The target was a DUF4440 domain-containing protein from unclassified Nitrososphaerota.

Target sequence: MPAEGAGVMDAVRAYLEAGKSRDFAALRSMHSADPAFSSFSDVPPYGMHDAETTSVLEEMRLAAISDYGYRVSDERVMVRGEMAVAAFTLEQSGMLVDNKTFSGESVTTVSRATFVLVREGTWKVAHMHVSRVPG

Starting nanobody, numbered sequentially like the target: QVKLEESGGGLVQAGRSLRLSCAASEHTFSNYAMGWFRQAPGKERESVAVISTGGDKTSYADSVKGRFTISRDNAKKTLYLQMNSLKPEDTAVYYCAAFRFLRPDYESWGQGTQVTVSS

The two are predicted to dock like this:
Amino acid sequence: MPAEGAGVMDAVRAYLEAGKSRDFAALRSMHSADPAFSSFSDVPPYGMHDAETTSVLEEMRLAAISDYGYRVSDERVMVRGEMAVAAFTLEQSGMLVDNKTFSGESVTTVSRATFVLVREGTWKVAHMHVSRVPG
Amino acid sequence: QVKLEESGGGLVQAGRSLRLSCAASEHTFSNYAMGWFRQAPGKERESVAVISTGGDKTSYADSVKGRFTISRDNAKKTLYLQMNSLKPEDTAVYYCAAFRFLRPDYESWGQGTQVTVSS
């Protein structure tokens, strides 16, 4: 299903783009309403997080970084009925600003990402697992 | 990188309160998001509360919402956890931790402080 797979990746990119643009209401609206929502992050804290904690941590991270950017590559999508799995390479970049000196530290990370999506009208993110690529 | 030392743990009766403190050794404390975590015997460490660098954003585990309050004083380089209406299921070693997002090598943890809540 090439068109349905493209729609899944459109949802993944819309999610990442909402984060880049700091549209946190859009971000939260793209989470599945299922209370079993979960995430693992490639940055601390590493534990499993529910939807509310995921949203707050994303907001904290994006507020602490200027010039945030991302790139998705190597994507592979599997669709089975109302569920989909999107696997991809996620590059993230930006500047960490020192509160005292106002100087920035440029950072770039490369991670392996897996999003599990469910159809709730539109595709919604139900799980995210993001892990740093060993260097 | 940041050295963290917890204090304020102890044995308390259910329904009472404790305040945990976490002192940091570095003036760069204000660059770190912070959190309190806990680990009960035989269980995995879990997030209790997290707070942004400026203190304006917080999140809490469902099990502690309305009872626990995380706060920080960047001038004193100290993180706090006010724990009200304590229950026996809150019994755990409590850890404070500091994070700088996108730089996981800046993660720091304290040694932990024991909180025991008796019924």
């Amino acid at each position: 299903m090439p068109a349905e797979g493209a729609g899944v990746m459109d949802a993944v990119r819309a999610y990442l783009e909402a984060g880049k643009s700091r549209d946190f209401a859009a971000l939260r609206s793209m989470h599945s309403a299922d209370p079993a929502f979960s995430s693992f992050s490639d940055v601390p804290p590493y534990g499993m997080h529910d939807a509310e904690t995921t949203s707050v941590l994303e907001e904290m991270r994006l507020a602490a970084i200027s010039d945030y950017g991302y790139r998705v590559s190597d994507e592979r999508v599997m669709v089975r009925g109302e569920m989909a799995v999107a696997a991809f390479t996620l590059e993230q970049s930006g500047m960490l600003v020192d509160n005292k000196t106002f100087s920035g530290e440029s950072v770039t990370t490369v991670s392996r990402a897996t999003f599990v999506l469910v159809r709730e009208g539109t595709w919604k993110v139900a799980h995210m697992h993001v892990s740093r690529v060993p260097g | 990188q940041v050295k963290l030392e917890e204090s304020g743990g102890g044995l308390v009766q259910a329904g009472r309160s404790l305040r945990l403190s976490c002192a940091a050794s570095e003036h760069t404390f204000s660059n770190y998001a912070m959190g309190w975590f806990r680990q009960a015997p035989g269980k995995e460490r879990e997030s209790v509360a997290v707070i942004s660098t400026g203190g304006d954003k917080t999140s809490y585990a469902d099990s502690v919402k309305g009872r626990f309050t995380i706060s920080r004083d960047n001038a004193k380089k100290t993180l706090y956890l006010q724990m009200n209406s304590l229950k026996p299921e809150d019994t755990a070693v409590y850890y404070c931790a500091a994070f700088r997002f996108l730089r996981p090598d800046y993660e720091s943890w304290g040694q932990g402080t024991q909180v025991t809540v008796s019924s």

All structures and binding effects described here were predicted from modelled interfaces, not measured.

The first mutant, F101P, was a far poorer predicted binder than the starting design, which remained the template. In CDR3, F101 had rested against target V43, M60 and R61, whereas the mutant could not be placed reliably. In this background, the small proline ring probably could not make up for the lost aromatic surface.

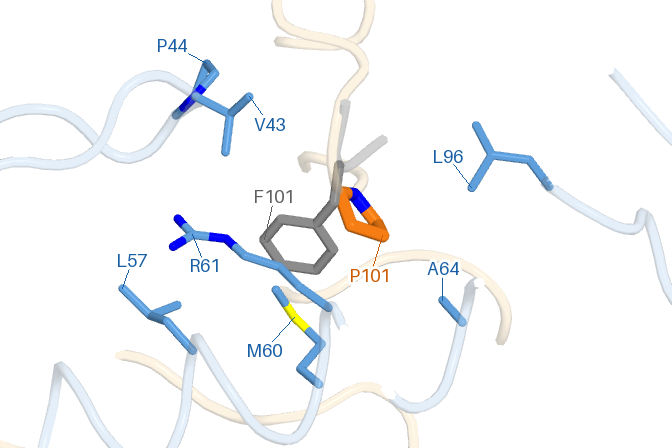
F101P near target V43, M60 and R61, with the old side chain gray, the new one orange and target residues blue. Only one of the repeated predictions is pictured each time, with dashes for its possible hydrogen bonds; some don't hold up in repeat predictions, and the text doesn't count them.

With S52T in CDR2, computed binding went down. The serine had lain against target M60, and the threonine mutant had no dependable binding mode. Its extra methyl group may have crowded a close fit.

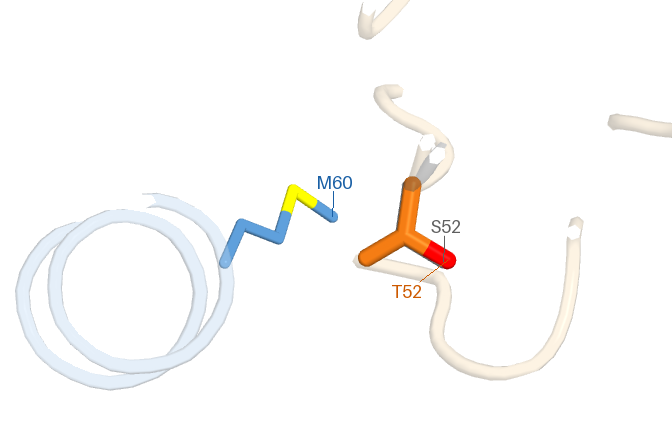
S52T beside target M60, with the mutant laid onto the template's pose.

S59N/R100I/F101G came out far behind in the prediction. The original residues had supplied, respectively, a hydrogen bond to target T53, packing against L96, and the contacts with V43, M60 and R61. The mutant's placement was uncertain. Removing the phenyl ring and loosening the loop with glycine was a plausible cause, though the three mutations could not be separated.

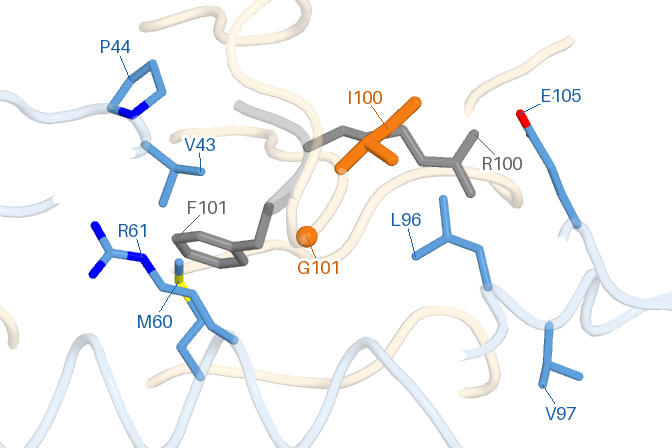
R100I and F101G among target V43, M60, R61 and L96.

F99Y/F101G/Y106R was also predicted to bind far more weakly, and gave no trustworthy pose. F99 had covered target P44 and P45, while Y106 had only grazed target E105. Since F101G was again present, the result said little about tyrosine at 99 or arginine at 106.

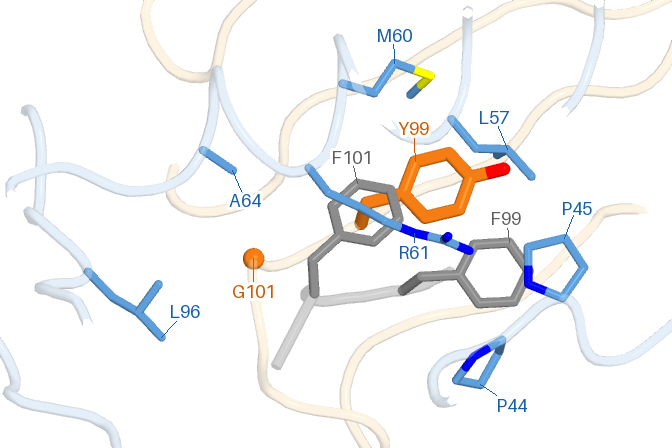
F99Y and F101G near target P44, P45, M60 and R61.

Computed binding fell sharply for S30G/F99V. S30, in CDR1, had made a backbone hydrogen bond to target N99, something glycine could in principle retain. Valine, however, offers much less surface than phenylalanine to target P44 and P45. That made F99V the likelier cause, although no reliable pose emerged to support the inference.

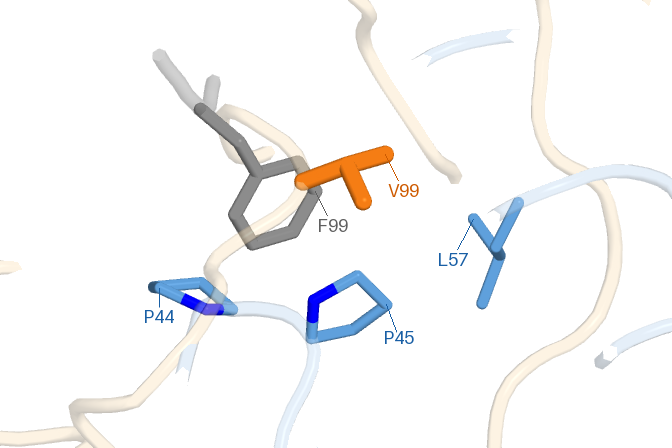
F99V by target P44 and P45, with the mutant laid onto the template's pose.

F99W/R103K came out far ahead in the prediction and became the template. W99 kept both proline contacts and added a hydrogen bond to the backbone of target P44. K103 preserved the arginine's salt bridge with target E105 and its contact with L96, but no longer reached V107. Elsewhere, binder V50 gained target P45 and binder F101 gained A64. An indole offers both a broad face for prolines and an NH donor, which suggested a role for tryptophan, but neither mutation was tested alone.

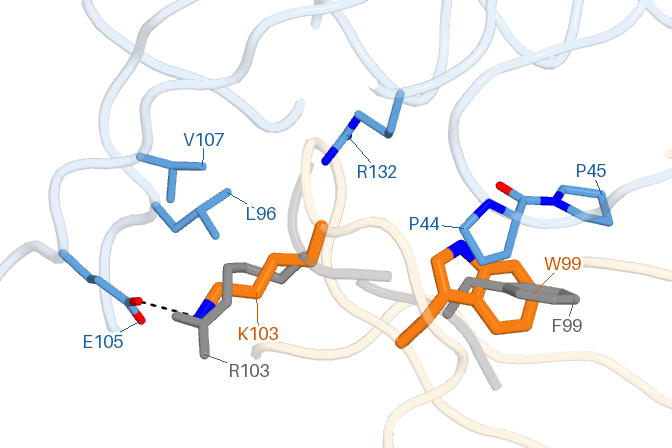
F99W and R103K with target P44, P45, L96 and E105.

I51T/L102R/D105S was a much poorer predicted binder than this template. L102 had nestled against target I65, S93 and V107; arginine instead formed a salt bridge with target D98. Position 51 stayed marginal, and S105 met target P44. The pose shifted and W99 lost its hydrogen bond, so the new charge pair apparently did not repay what was given up.

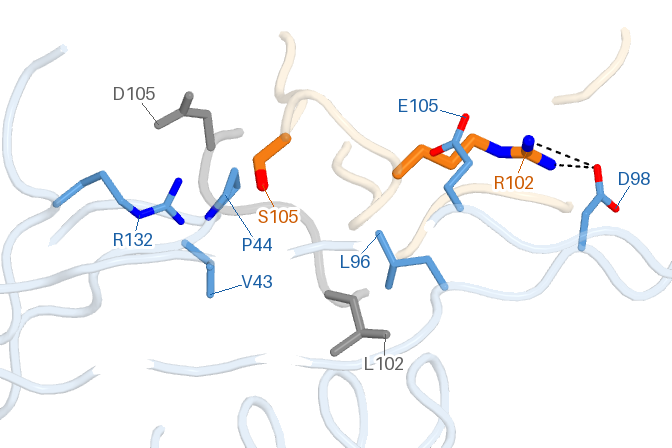
L102R and D105S near target P44 and D98, with the old binder laid onto the new pose.

For R100K/P104A/D105L, computed binding dropped steeply and the nanobody again moved. Lysine kept the charge of R100 but neither its contact with target L96 nor its salt bridge with E105. Alanine lost P104's backbone hydrogen bond to target Y46 and its packing against R132. L105 reached target V43, seemingly a small return for these losses.

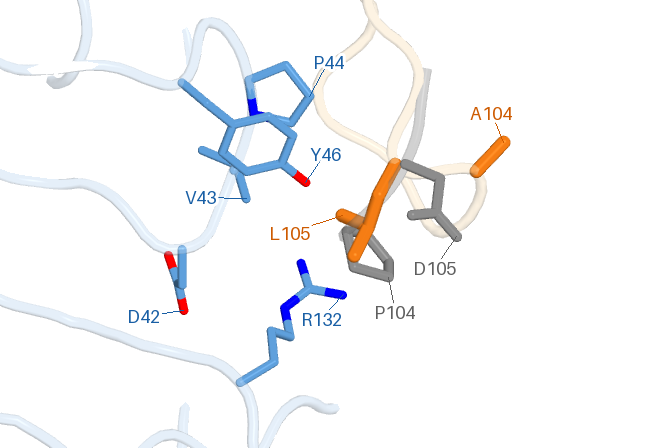
P104A and D105L near target V43, Y46 and R132.

S30R/R100N/F101M was predicted to bind much more weakly. R30 brought a positive charge close to target K100, and N100 retained target L96 without the salt bridge to E105. M101 still lay against target M60 and R61 and gained V43, but gave up A64 and I65. Charge repulsion and altered packing may both have contributed.

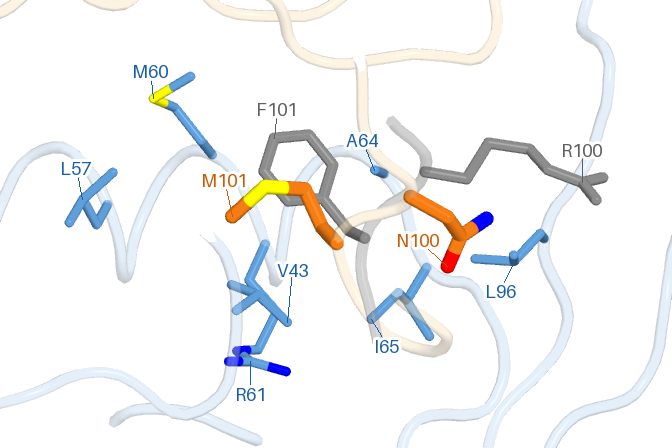
R100N and F101M with target M60, R61, A64, I65 and L96.

N31D/F101R/P104R finished far behind in the prediction. Each new side chain faced a like charge on the target: D31 near D98, R101 near R61, and R104 near R132. The hydrogen bond from N31 to D98 and most of F101's packing disappeared. Repulsion was a reasonable explanation, though no single pair could be blamed.

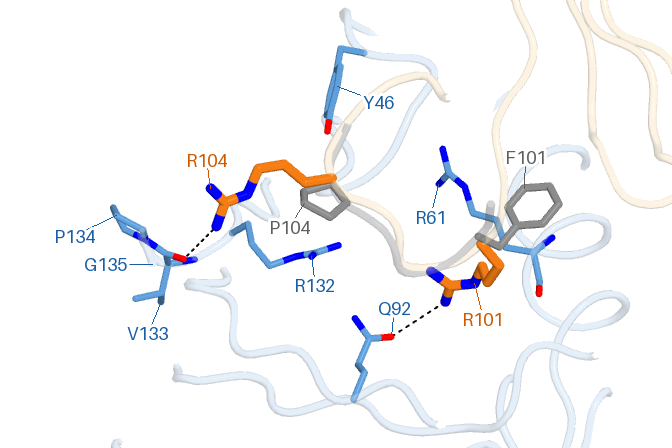
F101R and P104R near target Y46, R61 and R132.

S52I lowered computed binding greatly. Isoleucine still touched target M60, but binder V50 lost M60, S59 lost target V56, and F101 lost target I65. Together with S52T, this suggested that a larger, β-branched side chain at 52 disturbed the fit against the target helix.

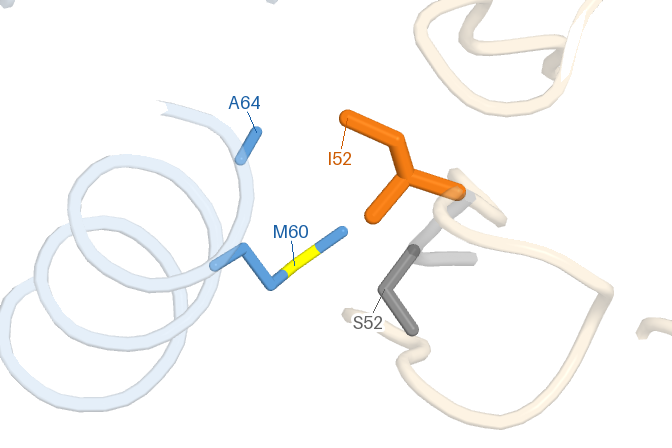
S52I beside target M60 and A64.

R100Q/L102N/Y106A left computed binding essentially unchanged and was not carried forward. Q100 and A106 only skimmed target P44, giving up the arginine's contacts with L96 and E105 and the tyrosine's with P44, P45 and Y46. N102 traded the leucine's partners for target L96. In a shifted pose, framework S47 gained packing and a backbone hydrogen bond with target T53, but the contacts did not fully explain the even result.

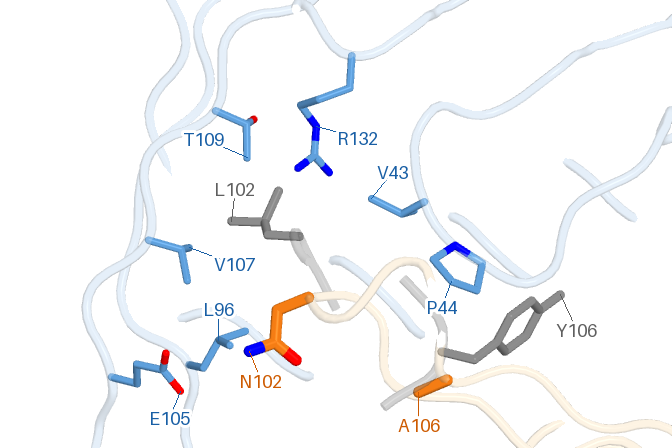
L102N and Y106A near target P44, L96 and V107.

T58V made no appreciable difference to the prediction, and the template stayed as it was. Both residues sat at the fringe of target V56 and M60, where exchanging a hydroxyl for a methyl group presumably mattered little.

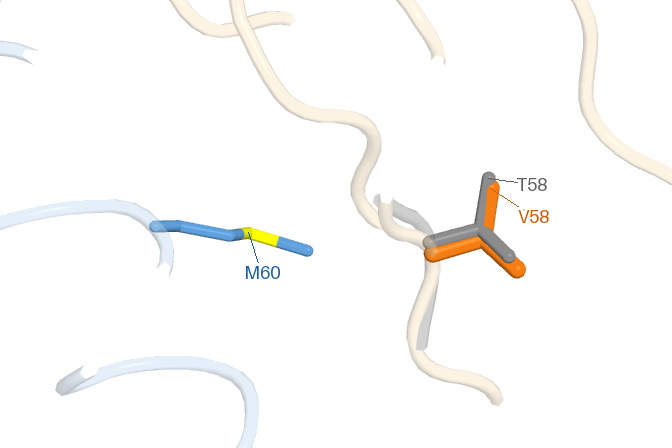
T58V near target M60.

M34A, in CDR1, was predicted to bind more tightly and became the template. Neither residue made lasting contact with the target. However, binder W99 and F101 both gained target V43, and S47 gained P45. Binder D62 no longer sat near the like charge of target D50, while R100 lost its salt bridge. Position 34 usually points into the nanobody core, so the smaller residue may have let the loops settle differently.

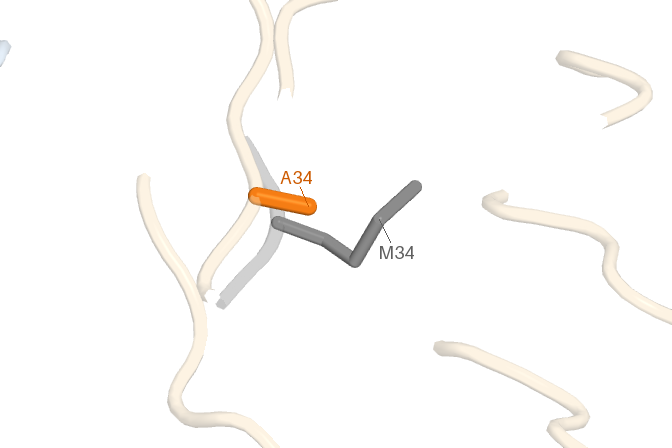
M34A, with no target residue close enough to be drawn.

W99L made the new template a far poorer predicted binder, with no well-defined placement. Tryptophan had covered target V43 and P44 and hydrogen-bonded to the P44 backbone. Leucine is hydrophobic but lacks both the flat ring and the donor, so greasiness alone appeared insufficient here.

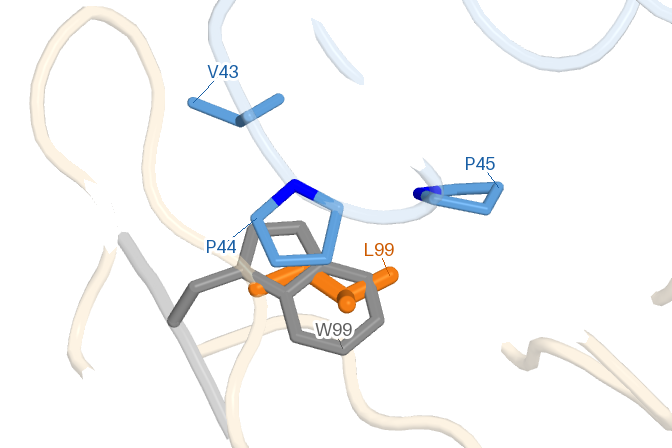
W99L by target V43, P44 and P45, with the mutant laid onto the template's pose.

Computed binding went up with K57I/F101P/Y106E, and all three mutations were kept. I57 retained the lysine's packing against target E59 and M60. P101 held only target A64 and I65, and E106 hydrogen-bonded to target N99 where tyrosine had bonded to E105. CDR1 lost earlier hydrogen bonds but gained packing, with H27, T28 and N31 against target F102, N99 and V97, respectively. F101P alone had been very unfavorable in the starting design, so its effect apparently depended on the accompanying or previously adopted mutations.

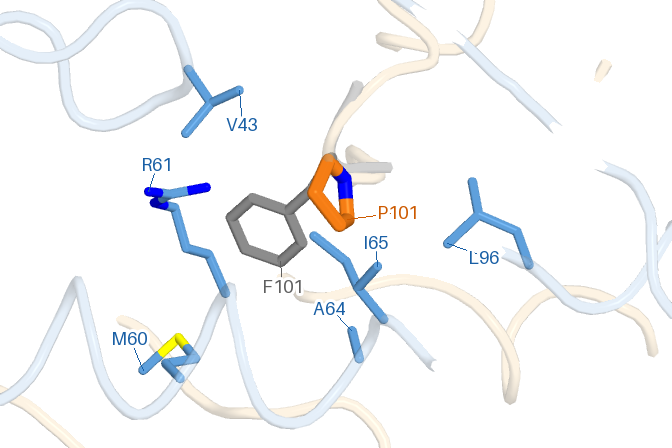
F101P among target M60, R61, A64 and I65.

This mutant was the best design overall. It carried M34A/K57I/F99W/F101P/R103K/Y106E, had a confidently modelled interface, and was predicted to bind far more tightly than the starting nanobody.

Final sequence: QVKLEESGGGLVQAGRSLRLSCAASEHTFSNYAAGWFRQAPGKERESVAVISTGGDITSYADSVKGRFTISRDNAKKTLYLQMNSLKPEDTAVYYCAAWRPLKPDEESWGQGTQVTVSS

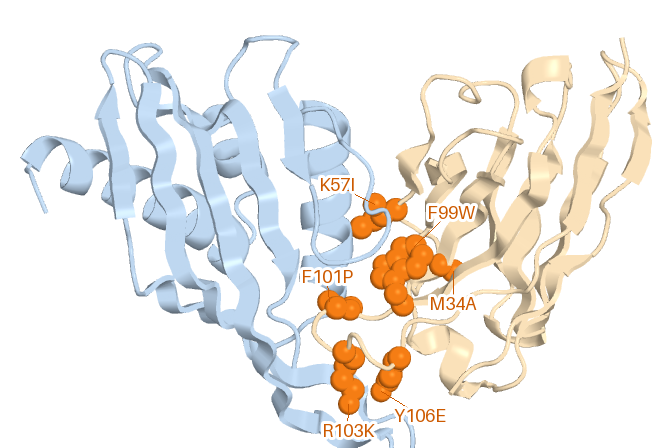
The final complex, with the target pale blue, the binder pale orange and side chains that differ from the start as orange spheres.

Overall, the predictions favored an interface led by CDR3. The clearest preference was for tryptophan at binder position 99, covering target V43 and P44 and donating a hydrogen bond, with framework residues against neighboring P45. Along the target helix, they favored a small serine at 52 beside M60 and accepted isoleucine at 57. Position 101 suited a nonpolar ring: phenylalanine or, in the final context only, proline. The best design also placed leucine at 102 against target I65 and V107, a positive residue at 103 beside target E105, and proline at 104 against target R132, although none of these was tested singly. Alanine at 34 was favored without touching the target.

The predictions disfavored β-branched residues at 52 and aliphatic ones at 99. Mutants with glycine at 101, or with like charges facing target R61, D98, K100 or R132, also fared badly in the models, though always in combination with other changes.